# A minibinder for an LprI-like protein from Aurantimonas

The target is a lysozyme inhibitor LprI-like N-terminal domain-containing protein from Aurantimonas sp. 22II-16-19i. The sequence used may represent one domain of it.

Target sequence: MRRRPLARLSIMVAIIASGFGLQVTPTLAAEPAASDVAALRTCLEGSDEAACIGTLSDPCQERPDGSTTMGIAACLQEEQEAWDVILNERYKDAMSDARATDERLPEMGIDPDAAETLRAAQRAWIAYRDAECQRLYVANSEGTIRSIVYASCLNEMTARRAIDLRPQEM

The starting binder has 68 residues: MKEIYREALEELERVRRNPPSSRILSRAVLRYFKHLGIVDKEEFKEFKGLDPEEFFRKMRELLEERAQ

Computed backbone of the complex, before any changes:
């Protein structure tokens, strides 16, 4: 069943400033391939979740179209987008748990802030990721590696957040 | 004669890192060096498994040895 993209419109709305007659062309972000997300889920069933970072981008880099500097960055972006699916699923589950907590807190005389504080933490994390990856990009601008640094930063941080939001185990 | 490895060593020394960013930077360097042919597929897997600070130490050692 095809997933509707409306719940998550990528911030990848590219404002393409053509040199003539500026036209804002909204680019609907492509959904990650279902097989890409499935490969990450399969890897995450193992015991070393951090080793799953690179599952998509490592073999992608080996292909002819992924073996240039820009190709490597594109491979990392593809993996980041697949991690983002998992991150959002886990965030949605965490919000469901937080709302259930909030239903119980008033019985204990506690303000029901679990969902609000989780949302605030996620917004702060997004802002931090974006700023830190920009900082690393700028800090490494004297080298030819900077676009790979940027893409790797976004992928690593998104993957790590998805892993860290994993379901609680007893 | 080992110009590509000397240039890689110079690039490695230009990487600006600190502990919070070391994993990100080690992965970026590894991918770039794989692209340039500095490391092969087997070495890529070996270096990917290293702790980030050990990565930079061992990568420097490799490049210094190959640049001779």
């Amino acid at each position: 069943m095809r997933r509707r993209p409306l719940a998550r419109l990528s911030i990848m709305v590219a404002i393409i400033a053509s040199g003539f007659g500026l036209q804002v062309t909204p680019t609907l972000a492509a959904e990650p391939a279902a097989s890409d997300v499935a490969a990450l889920r399969t890897c995450l069933e193992g015991s070393d979740e951090a080793a799953c970072i690179g599952t998509l981008s490592d073999p992608c880099q080996e292909r002819p179209d992924g073996s240039t500097t820009m190709g490597i960055a594109a491979c990392l972006q593809e993996e980041q987008e697949a991690w983002d699916v998992i991150l959002n699923e886990r965030y949605k589950d965490a919000m469901s748990d937080a709302r259930a907590t909030d239903e119980r807190l008033p019985e204990m005389g506690i303000d029901p802030d679990a969902a609000e504080t989780l949302r605030a933490a996620q917004r702060a994390w997004i802002a931090y990721r974006d700023a830190e990856c920009q900082r690393l990009y700028v800090a490494n601008s004297e080298g030819t590696i900077r676009s790979i640094v940027y893409a790797s930063c976004l992928n690593e941080m998104t993957a790590r957040r998805a892993i860290d939001l994993r379901p609680q185990e007893m | 004669m080992k110009e590509i490895y000397r240039e890689a060593l110079e690039e490695l020394e230009r990487v600006r890192r600190n502990p919070p960013s070391s994993r990100i930077l080690s992965r970026a360097v590894l991918r770039y060096f794989k692209h340039l042919g500095i490391v092969d597929k087997e070495e890529f897997k070996e270096f990917k498994g290293l702790d980030p600070e050990e990565f930079f130490r061992k990568m420097r050692e490799l490049l210094e040895e190959r640049a001779q």

The site is largely helical. It presents nonpolar target side chains such as I72, L136, I145, I148 and V149, acidic ones such as D58, E62 and E156, and loops around S67 and T144. The binder meets it mainly with its second helix, aided by the third.

All structures and binding effects here are computational predictions, with no experimental measurement behind them. Each mutant is made from the best design so far, the incumbent, and compared with it. Mutations always refer to the binder.

## 1. D51S

D51 lies in a binder loop and has no lasting contact with the target. In the prediction, D51S appears to be neutral, so the starting design remains the incumbent. Serine also stays clear of the target, suggesting that this charge matters little. The binder's I24 loses contact with target M157 at no evident cost.

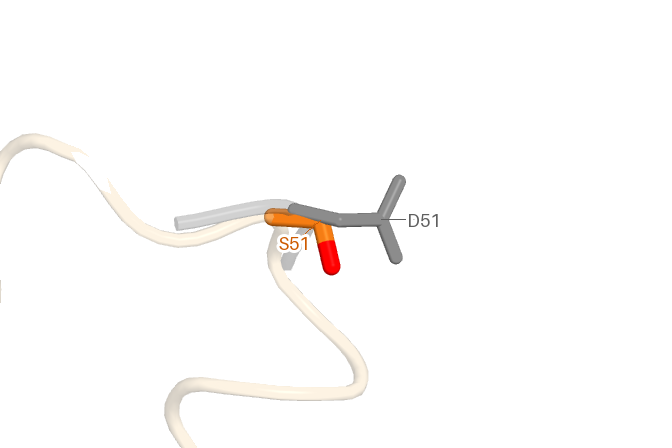
D51S is shown with no target residue near enough to draw; in the close-ups, old side chains are gray, new ones orange and target residues blue. Only one of the repeated predictions is pictured each time, with dashes for its possible hydrogen bonds; the text goes by what most predictions agree on, which may be fewer bonds.

## 2. Y32Q and K34R

On the second helix, Y32 hydrogen-bonds to target T144 and rests against I145 and I148, while K34 forms a salt bridge with target E62. For predicted binding, the pair is neutral and is not retained. Glutamine reproduces the tyrosine's contacts, arginine keeps the bridge, and the binder's K41 now meets target E62. Either both mutations are harmless or their effects cancel.

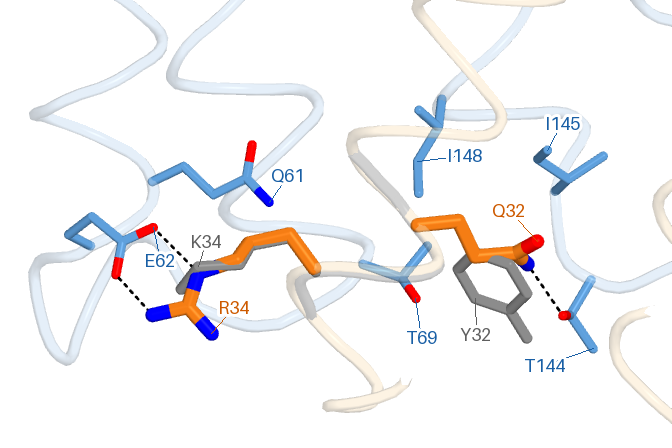
Y32Q and K34R are shown with target Q61, E62, T69, T144, I145 and I148.

## 3. I24V

I24, early in the second helix, lies against target L136, C153, E156 and M157. The modeled grip of the I24V mutant neither tightens nor loosens, and isoleucine stays. Valine, one carbon smaller, keeps these partners except M157, so that contact seems dispensable.

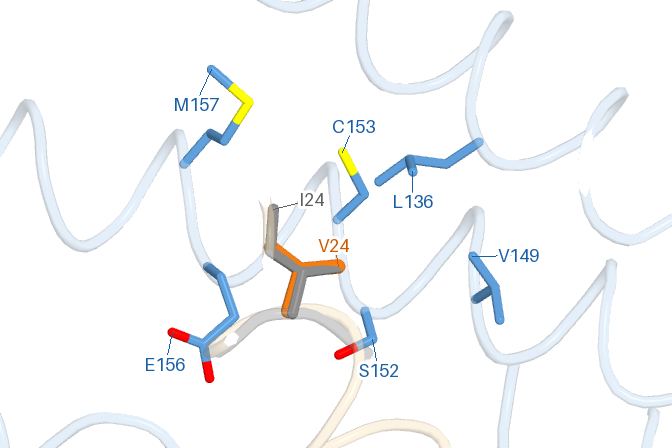
I24V is shown with target L136, V149, S152, C153, E156 and M157.

## 4. A28G

A28 sets its methyl group against target I148 and V149 from the middle of the second helix. When A28G is modeled, the complex is destabilized, and the mutant is rejected. No reliable binding arrangement emerges, so its contacts cannot be read. Glycine may both leave a gap against the nonpolar surface and make the helix less stable.

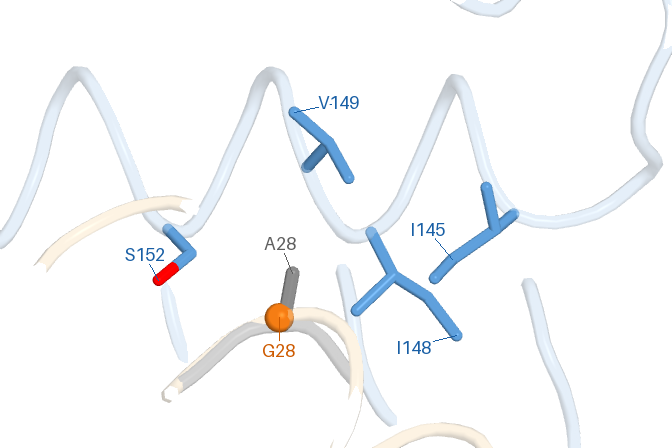
A28G is shown with target I145, I148, V149 and S152.

## 5. R27V and V29Q

Both positions are on the second helix, where R27 forms a salt bridge with target E156 and V29 only grazes target I145. By the calculation, the pair appears to be neutral, and the incumbent stands.

V27 gives up the bridge, while Q29 settles against target I145. The binder's E11 gains a hydrogen bond to target T144, its H35 leans on target S67, and its I24 leaves target M157. The gains may offset the losses, or the bridge may simply be worth little.

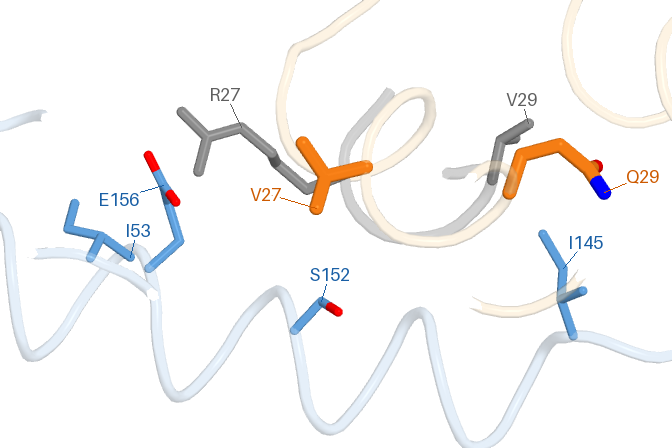
R27V and V29Q are shown with target I53, I145, S152 and E156.

## 6. Y32S and K48R

Y32 engages target T144, I145 and I148. K48, on the third helix, hydrogen-bonds to the backbone of target I53 and pairs with the charge of target D58. For predicted binding, the combination is detrimental and is discarded.

The model cannot place this mutant with confidence. Serine may be too short to span contacts that tyrosine and glutamine both make, or arginine may fit poorly in the lysine's place. Neither mutation can be blamed alone.

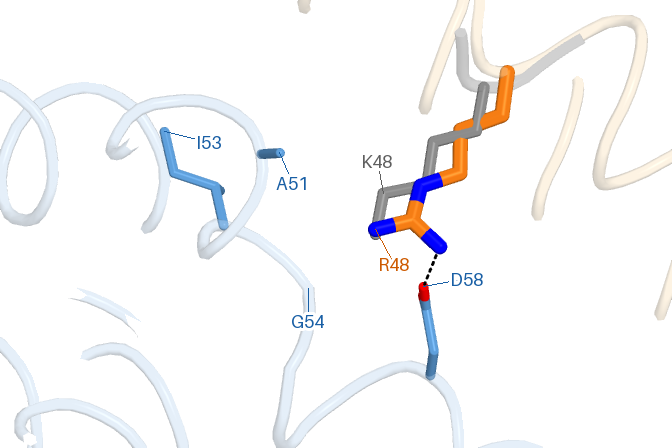
K48R is shown with target A51, I53, G54 and D58.

## 7. R16S and L25D

R16, on the first helix, has no persistent partner on the target, while L25, on the second, rests against target V149. The computed grip of this mutant is about the same, and it is not kept.

S16 remains unengaged, D25 only brushes target L136 and V149, and the binder's I24 loses target M157. Burying a carboxylate is normally costly, so this tolerance suggests that position 25 lies at the rim, within reach of water.

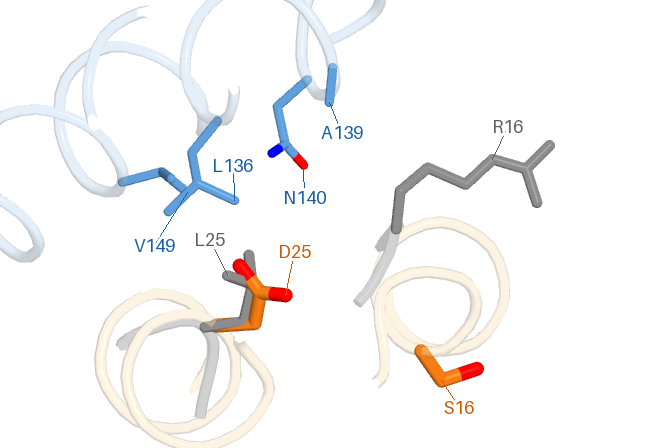
L25D and R16S are shown with target L136, A139, N140 and V149.

## 8. R14Q and R27V

R14, on the first helix, skims target E142 and G143, and R27 bridges to target E156. When R14Q and R27V are modeled together, the complex is essentially unaffected, and the incumbent holds.

Q14 lightly touches target N140, V27 does the same with target S152, and the binder's R16 comes to rest on target A139. The R27 bridge has now been removed alongside different mutations without a clear penalty, which suggests it contributes little.

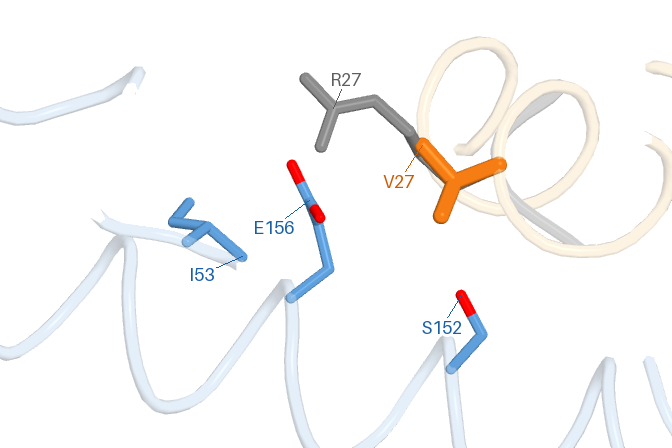
R27V is shown with target I53, S152 and E156.

## 9. R31Y

R31, on the second helix, hydrogen-bonds to target S57, shares a backbone hydrogen bond with Q61, forms a salt bridge with D58 and lies against I72 and L76. R31Y appears to be neutral in the prediction, so arginine stays.

Tyrosine hydrogen-bonds to target S57 and D58 and fits against S57, Q61, I72 and L76. The binder's R27 also gains a hydrogen bond to the backbone of target I53. A large side chain with a nonpolar body and a polar tip seems to suffice, with or without charge.

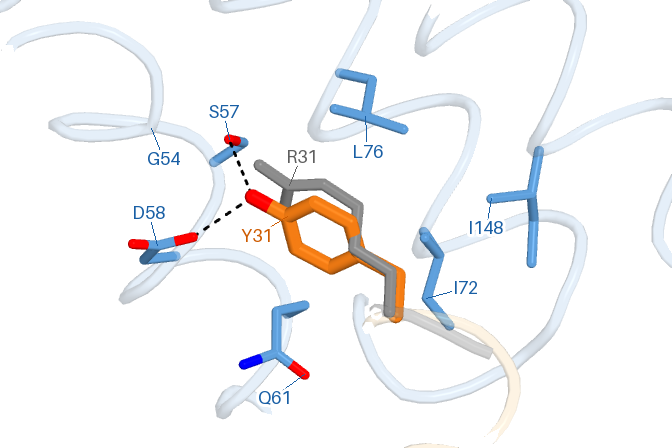
R31Y is shown with target G54, S57, D58, Q61, I72, L76 and I148.

## 10. E11A

E11, on the first helix, makes glancing contact with target G143, T144 and I145. For predicted binding, E11A is neutral and is set aside. Alanine no longer reaches the target, so those light contacts probably add little.

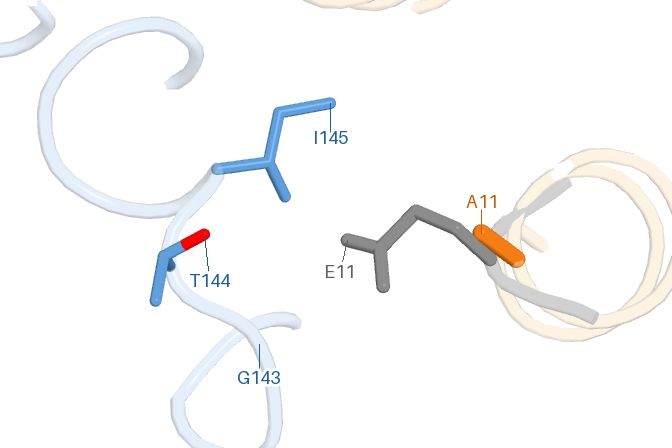
E11A is shown with target G143, T144 and I145.

## 11. R60K

R60 sits on the fourth helix without a regular target contact. The predicted grip of the R60K mutant is unchanged, as is the incumbent. Lysine preserves the charge and likewise finds no partner.

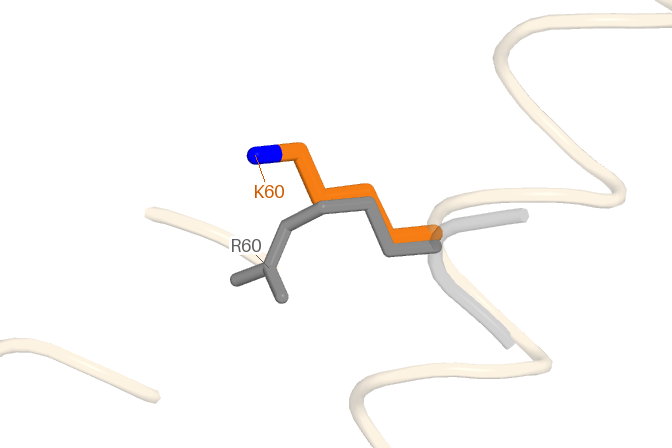
R60K is shown with no target residue in drawing range.

## 12. K34R

K34, which forms a salt bridge with target E62, is now mutated alone. When K34R is modeled, the complex is stabilized, and this mutant becomes the incumbent.

Arginine keeps the bridge, and the binder's K41 gains contact with the same glutamate. The broad guanidinium group may pair with the carboxylate better than lysine's amine does. Mutant 2 shows these contacts without a gain, which suggests that Y32Q carries an offsetting cost.

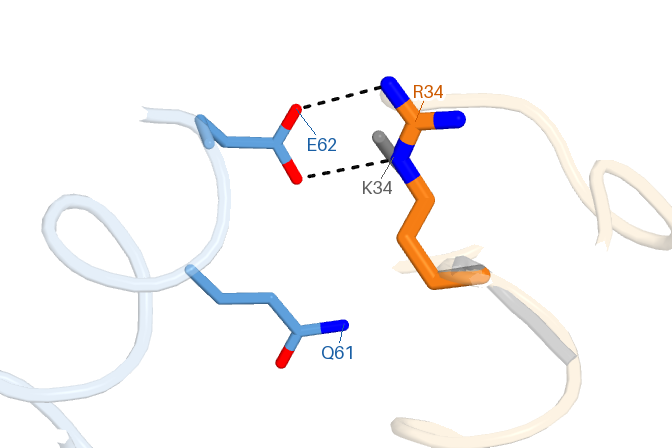
K34R is shown with target Q61 and E62.

## 13. P19Q and H35M

P19, in the loop between the first two helices, has no stable target contact. H35, late in the second helix, hydrogen-bonds to the backbone of target S67 and lies against T68 and I72. In the prediction, the pair appears to boost binding greatly, and both mutations join K34R in the new incumbent.

Q19 hydrogen-bonds to target N140. M35 gives up the histidine's hydrogen bond but nestles against target S67, T68 and I72. The binder's R14 and V15 also gain contact with target E142 and I145, respectively. Glutamine may anchor the loop and draw in the first helix, while flexible methionine may fit its site better than a rigid ring. Their shares of the gain cannot be separated here.

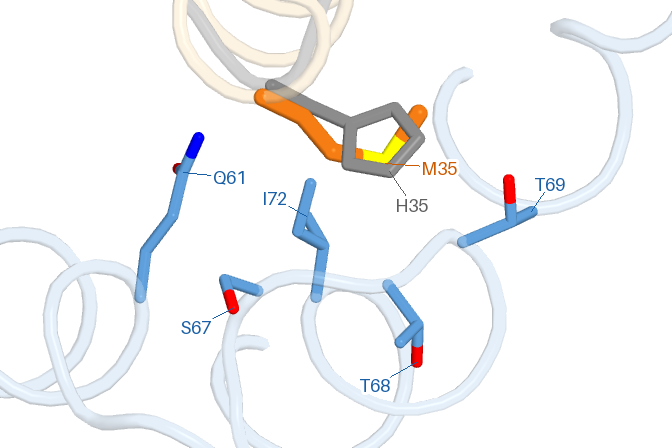
H35M is shown with target Q61, S67, T68, T69 and I72.

## 14. A28V and R34F

A28 sits against target I148 and V149, and R34 bridges to target E62. For predicted binding, the pair is detrimental, so the incumbent stays.

V28 adds target I145 to the alanine's partners, and F34 lies against target Q61 and E62 without pairing charges. The binder's K41 takes over the bridge to E62, and its Y32 meets target T69. However, binder residues Q19, R27 and V29 lose their contacts with target N140, E156 and I145, respectively. Valine may crowd a spot sized for alanine, phenylalanine may be a poor partner for glutamate, or both.

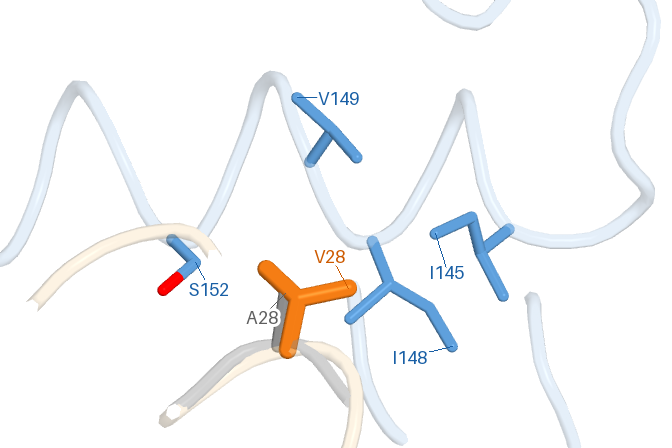
A28V is shown with target I145, I148, V149 and S152.

## 15. D40S and E65R

Neither D40, in a loop, nor E65, on the fourth helix, holds a contact with the target. The modeled grip of this mutant neither tightens nor loosens, and it is not adopted. S40 and R65 are equally unengaged, so added positive charge away from the interface seems not to help, even against an acidic site.

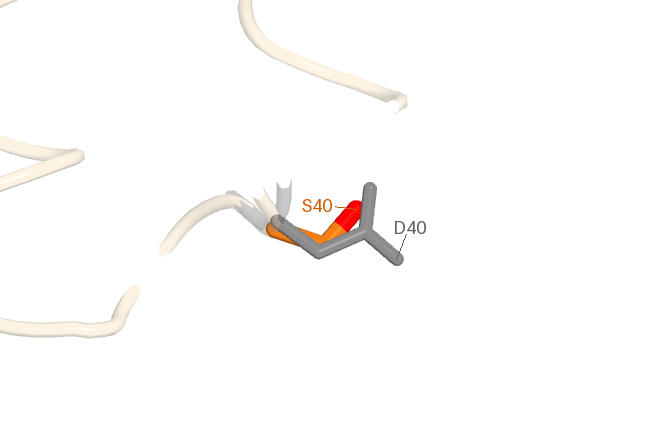
D40S is shown with no target residue close enough to include.

## 16. E65R

The unengaged E65 is now mutated alone. When E65R is modeled, the complex is unaffected, and glutamate stays. Arginine again finds no partner, and the result argues against opposing effects hidden in mutant 15.

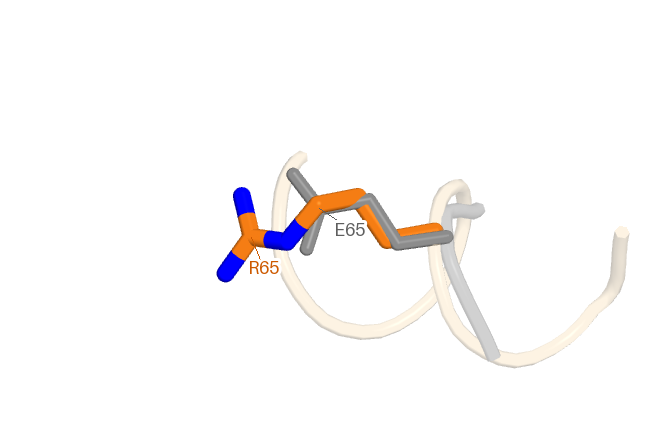
E65R is shown without target residues, none being near enough.

## 17. E10K and K58R

E10, on the first helix, and K58, on the fourth, both lack consistent target contacts. Computationally, the pair appears to be neutral, and the incumbent remains. Neither new side chain engages the target, and the binder's V29 slips off target I145 without evident penalty.

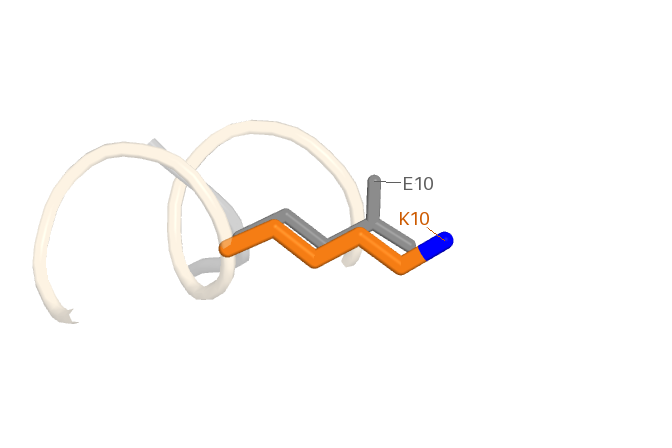
E10K is shown with no target residue near enough to appear.

## 18. Q19M

Q19 hydrogen-bonds from its loop to target N140. For predicted binding, Q19M is strongly detrimental and is rejected.

Methionine lies against target L136 instead, and the binder shifts position. Its R14 loses target E142 and its I24 loses target L136 and C153, while its E11 meets target G143 and hydrogen-bonds to the backbone of T144 and I145. Methionine is about as long as glutamine but lacks the amide, so the bond to N140 probably helps hold the binder in register.

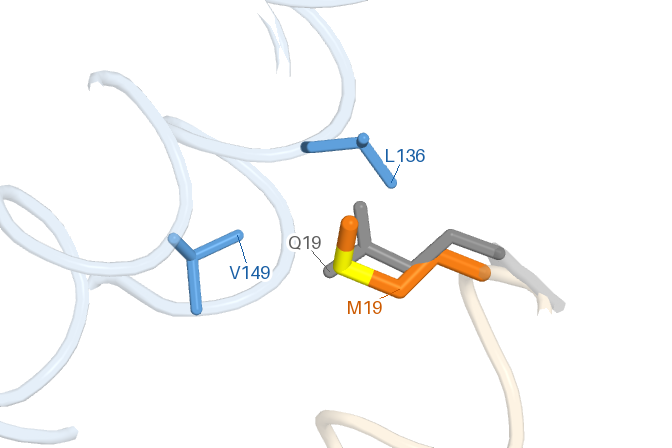
Q19M is shown with target L136 and V149, the old binder superimposed on the new pose.

## What the target asks of a binder

The best design is mutant 13, carrying P19Q, H35M and K34R. It is predicted to bind far better than the starting design, with a confidently modeled interface.

Final sequence: MKEIYREALEELERVRRNQPSSRILSRAVLRYFRMLGIVDKEEFKEFKGLDPEEFFRKMRELLEERAQ

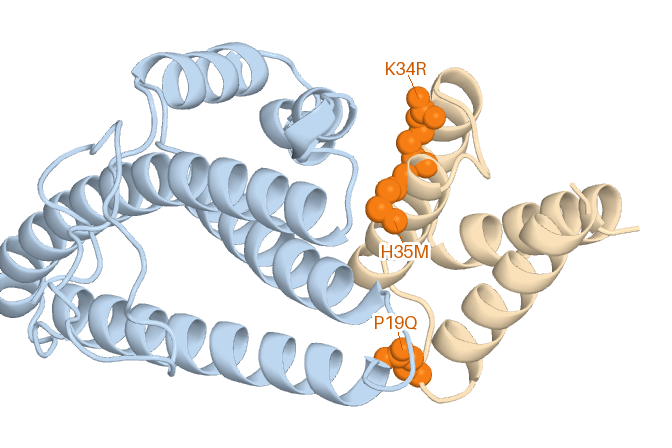
The whole final complex is shown with the target pale blue, the binder pale orange and the side chains that differ from the start as orange spheres.

The predictions favor a second helix laid along the target's nonpolar surface, with polar anchors near both ends. At one end they favor glutamine at binder position 19, bonded to target N140. At the other they favor arginine at 34 against target E62, with methionine at 35 beside target I72, although methionine is never tested alone.

Between these, position 28 does best with alanine against target I148 and V149. Position 24 accepts isoleucine or valine, and 31 accepts arginine or tyrosine. Position 32 seems to need enough reach for target T144, I145 and I148, with tyrosine the safer choice. The binder's R23 and K48 bridge to target E156 and D58, respectively, though neither contribution is isolated.

The predictions disfavor methionine at 19 and glycine at 28, as well as the pairs Y32S with K48R and A28V with R34F. Positions 25 and 27 appear tolerant, and the charge changes tried away from the interface bring no predicted gain.